Biochemist: The target is a DsrE family protein from Actinomycetota, with this sequence: MNTVILTARDPLRAGDGPHAGRAARDLAVEGHEVVLVLLEDAVVLARAGHRDAVVLEEALHAGVQVLAEEDALERRAVPRVGEGVKTTGMSEVVDLLFGWSARQAWL

The starting design is a 92-residue minibinder: DQSPEEIIRDAKAIVEILEANPDVASYSKKELEEVARVLSKLMAAATSSLAVVFEVDEGGVIKKRADLMKAAIEVAEEDLEEEARRGGRRSR

A model of the two together, with the target as the first chain:
């Protein structure tokens, strides 16, 4: 089942770290096709060298597509995303939300 | 950057539009981008946990988006009220 997981919150403020990344990994391990979209404050998780990059690395290894939204990256001065993470525009996010996904999870 | 009050105001206006126009085909891509951006700002502003999962079908996607935004507005408003009680900026 095509699943889009979206998160906009700073993972440090959420208290338990990157729940969305773990959920994406777990769904991909179960055989779902998963895209994880990082928006707003969550894009800091995508920064190359970020201490919590392990959760994204695990999700990528499990087959999750990890996308970081370009305007959010610019506003938060994240010039380079980690290996495997792709940047995306909001136009593509809309295509995922309204055309591609069968299930959406906002975490 | 927008204040939480401004984000909530924008989100409420979008909810009214979405409820009046439930057909996804009636929206341009640019309008859908604006809806997604306001929702993402609202989700970022909500400090309390909010996790929403739903299945997407073509006939219900706008209604579910409006319902999600309404739920996120309630969380964000409650967070602002709790912040005011605790912080005292507008306490009475």
């Amino acid at each position: 089942m095509n699943t889009v997981i979206l998160t906009a919150r700073d993972p440090l403020r959420a208290g338990d770290g990157p729940h969305a990344g773990r959920a994406a990994r777990d769904l991909a391990v179960e055989g779902h096709e998963v895209v994880l979209v990082l928006l707003e404050d969550a894009v800091v998780l995508a920064r190359a060298g970020h201490r919590d990059a392990v959760v994204l690395e695990e999700a990528l290894h499990a087959g999750v597509q990890v996308l970081a939204e370009e305007d959010a990256l610019e506003r938060r001065a994240v010039p380079r995303v980690g290996e495997g993470v792709k940047t995306t525009g909001m136009s593509e996010v809309v295509d995922l939300l309204f055309g591609w996904s069968a299930r959406q999870a906002w975490l | 950057d927008q204040s939480p009050e401004e984000i909530i105001r924008d989100a409420k206006a979008i909810v009214e539009i979405l409820e009046a126009n439930p057909d996804v085909a009636s929206y341009s891509k640019k309008e859908l981008e604006e809806v997604a951006r306001v929702l993402s700002k609202l989700m970022a502003a909500a400090t309390s946990s909010l996790a929403v999962v739903f299945e997407v079908d073509e006939g219900g996607v706008i209604k579910k988006r409006a319902d999600l935004m309404k739920a996120a507005i309630e969380v964000a408003e409650e967070d602002l009220e709790e912040e005011a009680r605790r912080g005292g900026r507008r306490s009475r």

Where does it sit?

Structural biologist: Its second helix lies across the target's Met90, Ser91 and Val94, reaching toward Ala8 and Trp106. Its short strand and the following loop pair with the target's backbone at Trp106, Gln104 and Ala102, while its third helix meets the target's Phe98, Gln104 and Trp106. All structures and binding effects here are computed, not measured. Each trial edits the reference, meaning the best binder so far, and only improvements carry forward.

Biochemist: What comes of lysine in place of Ala46, with isoleucine in place of Val52?

Structural biologist: Ala46 grazes the target's Arg9, and Val52 pairs backbones with its Trp106. This design is predicted to bind worse. Isoleucine preserves the pairing, but lysine brings positive charge near Arg9, so repulsion may contribute.

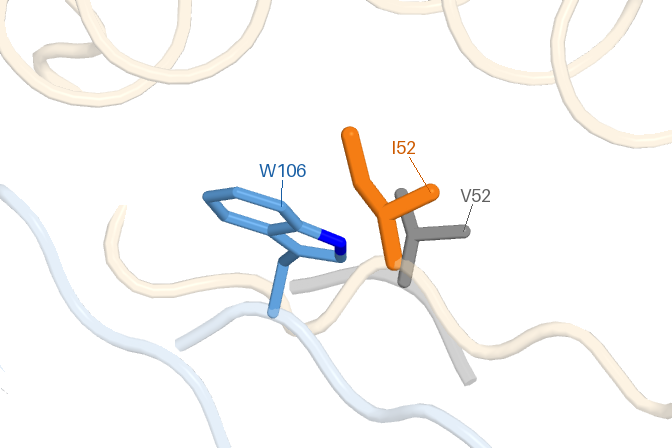
Isoleucine in place of Val52 beside target Trp106, with the old side chain gray, the new one orange and the target blue. In every panel, a dashed line is a polar contact in that particular model; only those that persist from model to model count as bonds in the text.

Biochemist: And leucine in place of Val53?

Structural biologist: Val53 rests against the target's Arg103 and Ala105. Predicted affinity is lower. Leucine reaches both, but the binder's Val56 loses its packing against target Ala102 and Arg103. Valine, branched close to the backbone, may support the strand better.

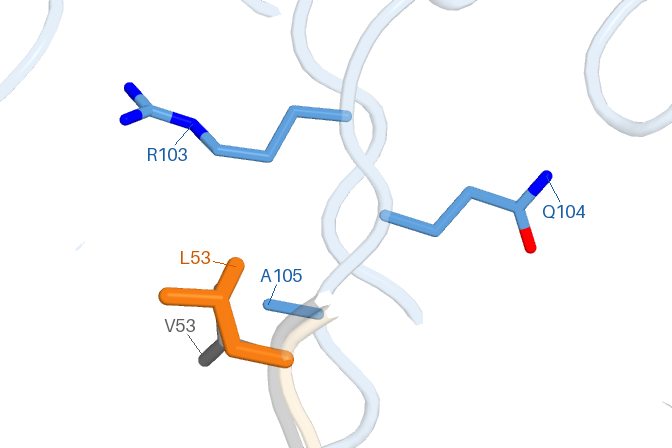
Leucine in place of Val53, with target Arg103, Gln104 and Ala105.

Biochemist: How about phenylalanine in place of Leu50 and tyrosine in place of Leu68?

Structural biologist: Leu50 brushes the target's Arg9, Trp106 and Leu107, while Leu68 leans on that tryptophan. The pair is predicted to be harmful. Phe50 makes a backbone hydrogen bond to Arg9, but Tyr68 finds no lasting partner, suggesting that its ring fits poorly beside Trp106.

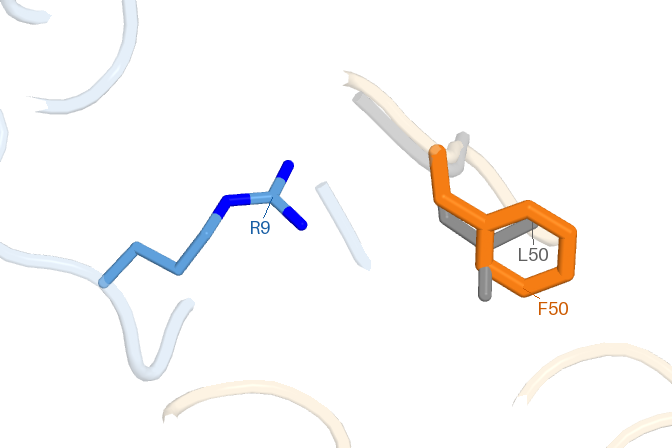
Phenylalanine in place of Leu50, with target Arg9.

Biochemist: What about leucine in place of Lys29 and phenylalanine in place of Arg37?

Structural biologist: Lys29 hydrogen-bonds to target Ser91 and forms a salt bridge with Asp95. Arg37 bridges to target Glu69 and Asp71 and touches Met90. The variant is predicted to bind worse. Leucine meets Ser91 and Val94, and phenylalanine keeps arginine's neighbors, but the salt bridges vanish. Nonpolar groups probably suit these acidic surroundings poorly.

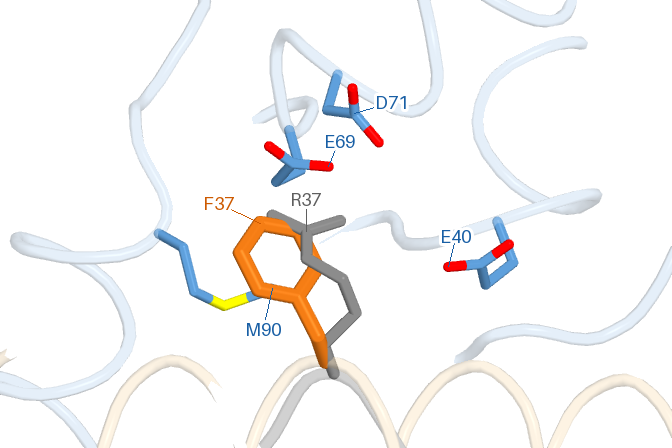
Phenylalanine in place of Arg37, with target Glu40, Glu69, Asp71 and Met90.

Biochemist: What does isoleucine in place of Val61 do?

Structural biologist: Val61 contacts the target's Phe98. The edit is predicted to be helpful and enters the reference. Isoleucine keeps that contact, and the binder's Val56 now reaches target Ser101. The extra carbon may fill the space beside the ring more snugly.

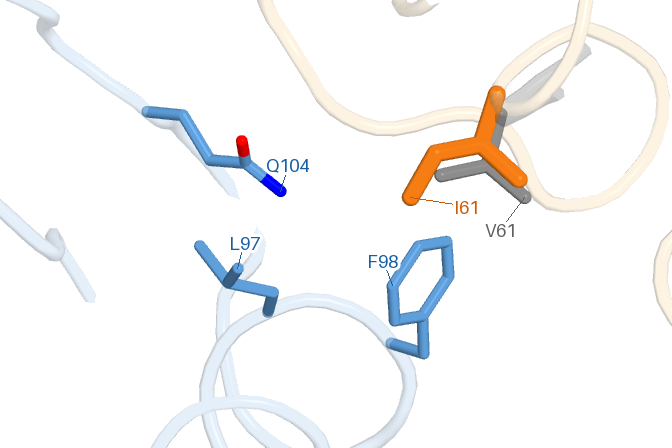
Isoleucine in place of Val61, with target Leu97, Phe98 and Gln104.

Biochemist: And isoleucine in place of Leu50, with valine in place of Leu68?

Structural biologist: Leu50 only skims the target, whereas Leu68 sits against its Trp106. Predicted affinity is about the same, so the reference stands. Ile50 remains peripheral and Val68 still reaches Trp106, which may explain the tolerance.

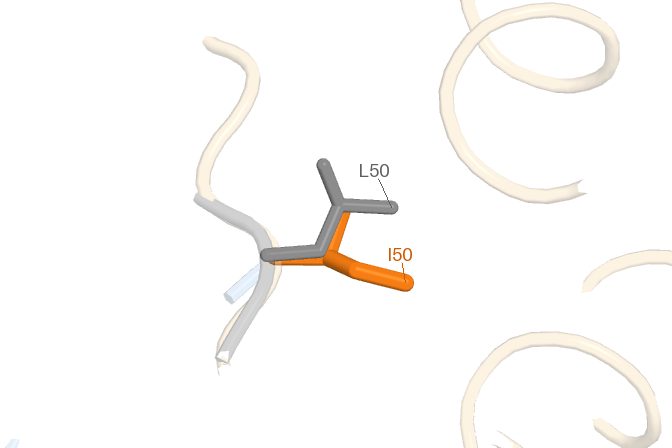
Isoleucine in place of Leu50, with no target residue near enough to draw.

Biochemist: What follows from tryptophan in place of Met43 and serine in place of Arg86?

Structural biologist: Met43 touches the target's Trp106, and Arg86 has no stable target contact. The result is predicted to bind better and becomes the reference. Trp43 spans target Ala8, Trp106 and Leu107, hydrogen-bonding to the Leu107 backbone, while the binder's Ala46 and Leu50 gain backbone hydrogen bonds to target Arg9. Ser86 stays uninvolved, so the broad indole ring is the likelier cause, though this trial doesn't isolate it.

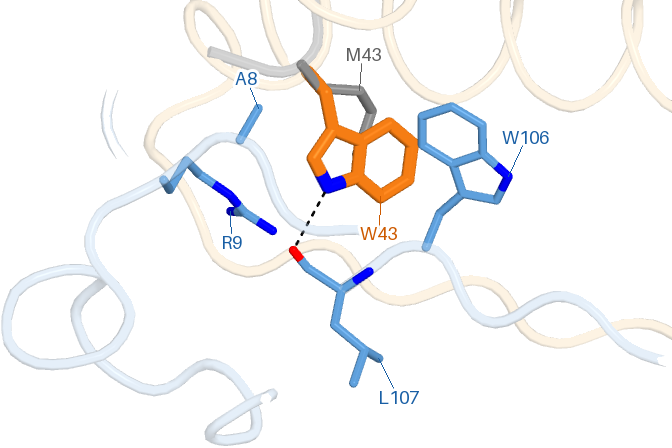
Tryptophan in place of Met43, with target Ala8, Arg9, Trp106 and Leu107.

Biochemist: How do methionine in place of Val52 and isoleucine in place of Leu68 fare?

Structural biologist: Both original residues engage the target's Trp106, Val52 through its backbone. Predicted affinity is far lower. Met52 retains the pairing, but Ile68 loses the tryptophan, and the binder's Val24 leaves target Phe98. Looser packing around these rings could be responsible.

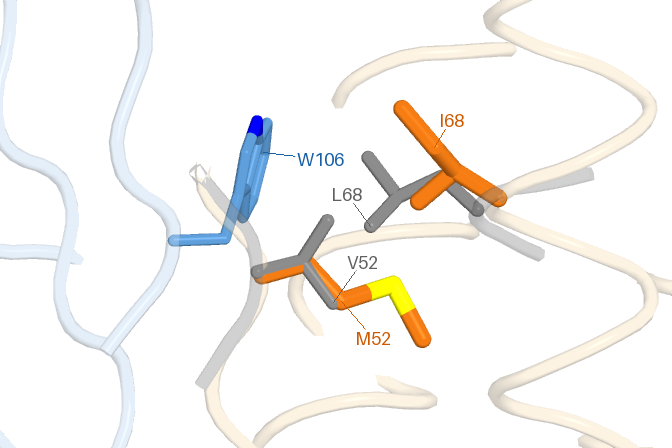
Methionine in place of Val52 and isoleucine in place of Leu68, with target Trp106.

Biochemist: What about arginine in place of Lys29, plus isoleucine in place of Val56?

Structural biologist: Lys29 holds target Ser91 and Asp95. Val56 nestles along target Ser101 through Gln104, pairing backbones with Ala102. This design is predicted to bind far worse. Arginine keeps lysine's partners, whereas isoleucine retains only Ala102. A poorer loop fit is plausible, but either edit could contribute.

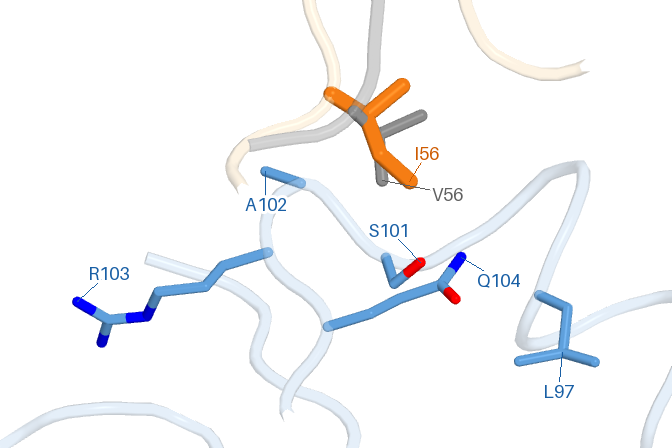
Isoleucine in place of Val56, with target Leu97 and Ser101 through Gln104.

Biochemist: And isoleucine in place of Trp43, with aspartate in place of Ala46?

Structural biologist: Trp43 covers target Ala8, Trp106 and Leu107, and Ala46 has a backbone hydrogen bond to Arg9. Together the edits are predicted to be harmful. Isoleucine loses Leu107, having no side-chain donor for its backbone, and aspartate gives up Arg9 for a faint contact with target Arg13. Either loss might matter.

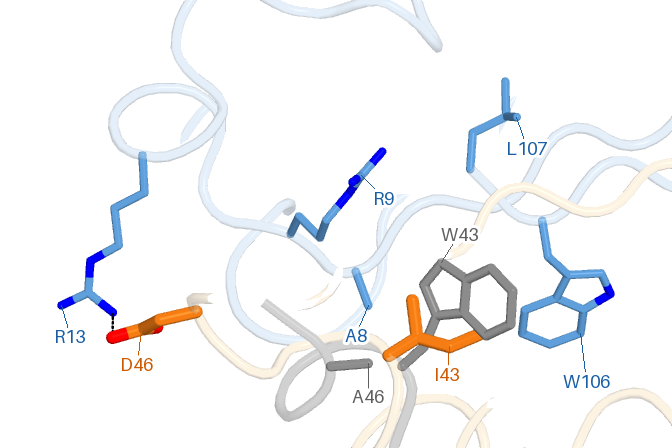
Isoleucine in place of Trp43 and aspartate in place of Ala46, with target Ala8, Arg9, Arg13, Trp106 and Leu107.

Biochemist: What happens with lysine in place of Arg37 and arginine in place of Ala51?

Structural biologist: Arg37 engages target Glu69, Asp71 and Met90, and Ala51 touches Pro18. Predicted binding hardly changes, and neither edit is kept. Lysine retains only Met90. Arg51 meets target Gly17, Pro18 and Leu107 but approaches the positive Arg9. Gains and losses may cancel, or the salt bridges may matter little.

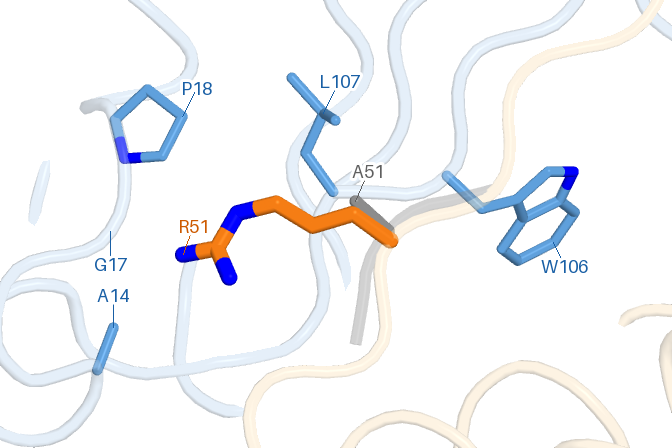
Arginine in place of Ala51, with target Gly17, Pro18 and Leu107.

Biochemist: And alanine in place of Val56?

Structural biologist: Valine lies along target Ser101 through Gln104. With alanine, predicted affinity is lower. Only the contact and backbone bond with Ala102 survive, suggesting that valine's side chain adds something beyond the pairing.

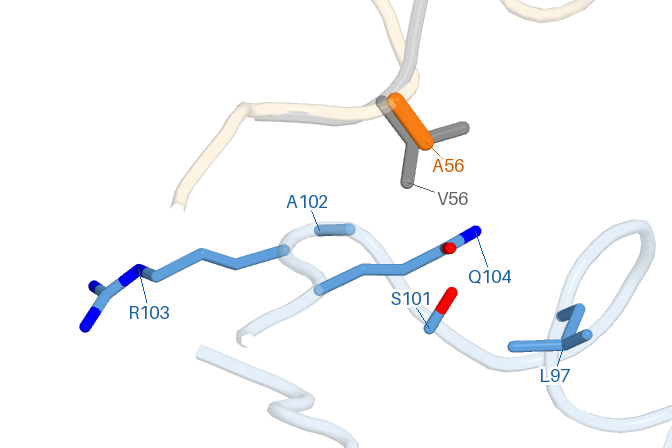
Alanine in place of Val56, with target Leu97 and Ser101 through Gln104.

Biochemist: How about lysine in place of Ala25 and isoleucine in place of Arg65?

Structural biologist: Ala25 has no regular target partner, and Arg65 hydrogen-bonds to target Gln104. Predicted affinity is higher, so both edits join the reference. Lys25 stays off the interface, while Ile65 settles against target Phe98. That nonpolar contact may outweigh the lost polar ones, including binder Arg37 to target Glu69 and binder Ser48 to target Arg9, although neither edit appears alone.

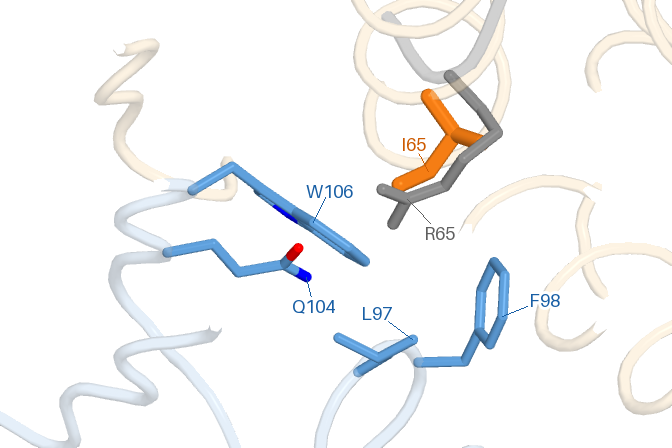
Isoleucine in place of Arg65, with target Leu97, Phe98, Gln104 and Trp106.

Biochemist: What of arginine in place of Leu32 and serine in place of Ala51?

Structural biologist: Leu32 lies against target Val94 and Phe98, and Ala51 now just brushes Trp106 and Leu107. The edits are predicted to be harmless, but aren't adopted. Both keep those neighbors, though the binder's Ile65 loses Phe98. Arginine's hydrocarbon stem probably stands in for leucine.

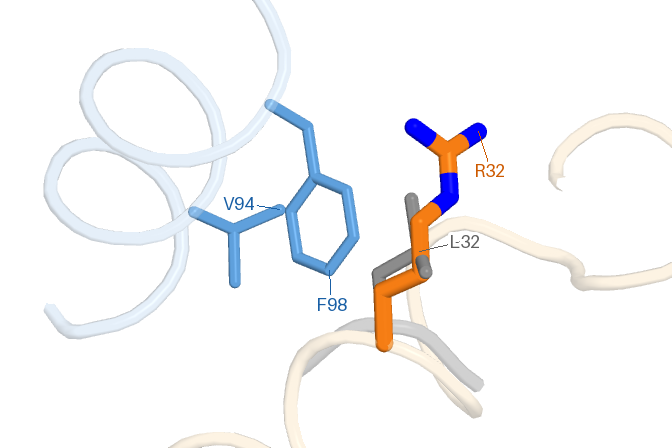
Arginine in place of Leu32, with target Val94 and Phe98.

Biochemist: And lysine in place of Ala44, with methionine in place of Val56?

Structural biologist: Ala44 touches target Ala8 and Glu40, while Val56 meets Ser101, Ala102 and Gln104. Predicted affinity holds roughly level, leaving the reference unchanged. Lysine forms a salt bridge with target Asp41 but nears the positive Arg76, and methionine keeps only Ala102. The bridge may offset the reduced packing.

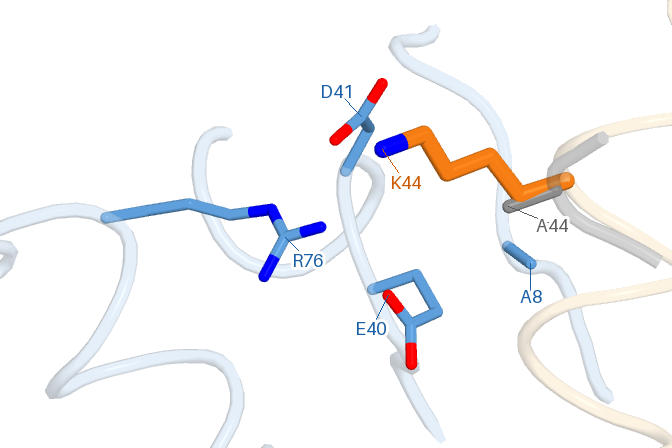
Lysine in place of Ala44, with target Ala8, Glu40, Asp41 and Arg76.

Biochemist: What do tyrosine in place of Trp43 and leucine in place of Phe54 do?

Structural biologist: Trp43 spans target Ala8, Trp106 and Leu107. Phe54 rests on target Gln104 and pairs with its backbone. This combination is predicted to be very harmful. Tyrosine loses Ala8 and moves its hydrogen bond from the Leu107 backbone to that of Trp106. Leucine keeps Gln104, but the binder's Val53 loses target Ala105. Both smaller side chains may fit less well.

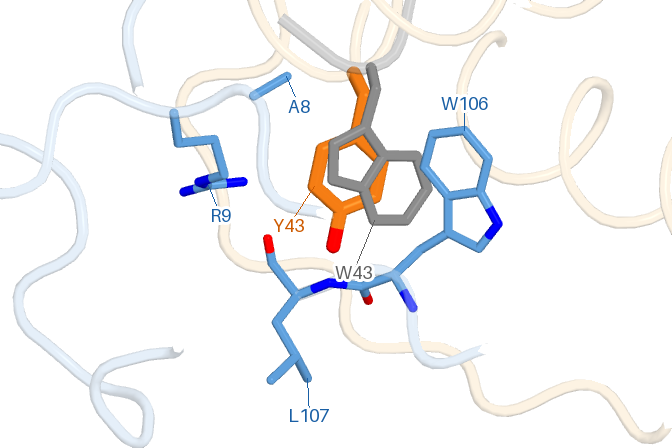
Tyrosine in place of Trp43, with target Ala8, Arg9, Trp106 and Leu107.

Biochemist: How does asparagine in place of Glu33 fare?

Structural biologist: Glu33 lies over target Met90, Ser91 and Val94. The edit is predicted to be harmless and isn't carried forward. Asparagine keeps Met90 and hydrogen-bonds to Ser91 as the binder's Lys29 stops doing so, perhaps an even trade.

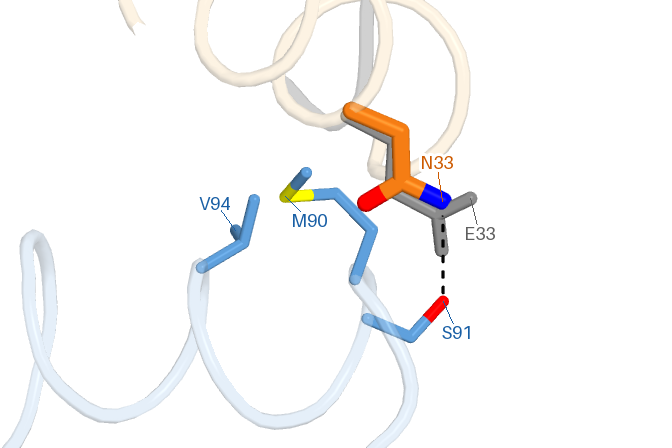
Asparagine in place of Glu33, with target Met90, Ser91 and Val94.

Biochemist: What about glutamine in place of Arg37 and alanine in place of Phe54?

Structural biologist: Arg37 bridges to target Asp71 and touches Met90, while Phe54 covers Gln104. The design is predicted to bind worse. Glutamine keeps only Met90, and alanine only the backbone pairing. Since the earlier lysine variant tolerates losing the bridge, I suspect the missing ring.

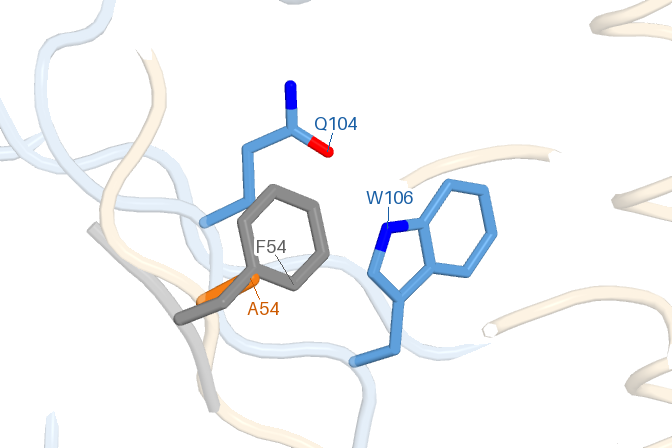
Alanine in place of Phe54, with target Gln104 and Trp106.

Biochemist: And asparagine in place of Ser40, with glutamine in place of Thr47?

Structural biologist: Ser40 sits against the target's Leu39, and Thr47 makes no consistent contact. Predicted affinity is much lower. Asparagine loses Leu39 and merely grazes target Glu40, while glutamine skims Arg9. Position 40 may have little room, but these modest changes don't explain so large a drop.

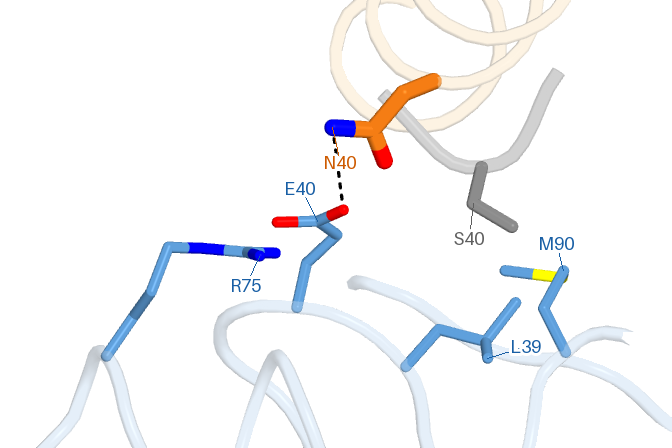
Asparagine in place of Ser40, with target Leu39, Glu40, Arg75 and Met90.

Biochemist: Which design is best overall?

Structural biologist: The one carrying Lys25, Trp43, Ile61, Ile65 and Ser86, which is predicted to bind far better than the start: DQSPEEIIRDAKAIVEILEANPDVKSYSKKELEEVARVLSKLWAAATSSLAVVFEVDEGGIIKKIADLMKAAIEVAEEDLEEEARSGGRRSR

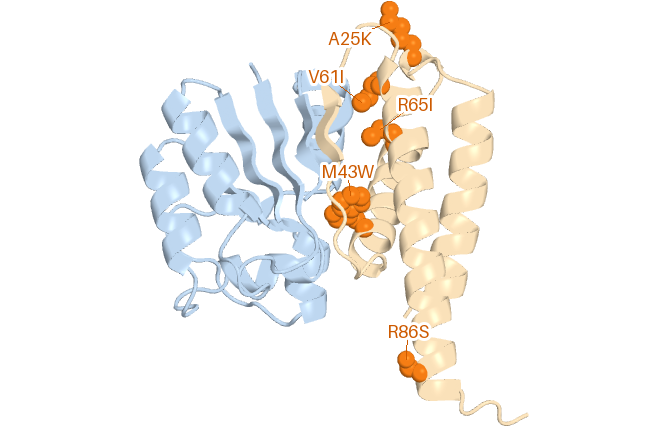
The final complex, with the target pale blue, the binder pale orange and side chains that differ from the start as orange spheres.

Biochemist: So what does this target want from a binder?

Structural biologist: The predictions favor backbone pairing along the target's Ala102 to Trp106, with close nonpolar packing around its Phe98 and Trp106. On the binder, that means Val52, Val53, Phe54 and Val56 along the paired stretch, isoleucines at 61 and 65 against Phe98, and tryptophan at 43, offering both a broad surface and a hydrogen bond. Leucine or valine serves at 68. They also favor keeping lysine at 29, a positive residue at 37 and a small one at 40, while 32, 33 and 51 look more tolerant.

They argue against leucine at 53 and alanine at 56. Less certainly, because those edits come in pairs, they disfavor shrinking Trp43 or Phe54, putting tyrosine or isoleucine at 68, placing lysine at 46 beside target Arg9, and facing the target's acidic residues with nonpolar side chains at 29 and 37.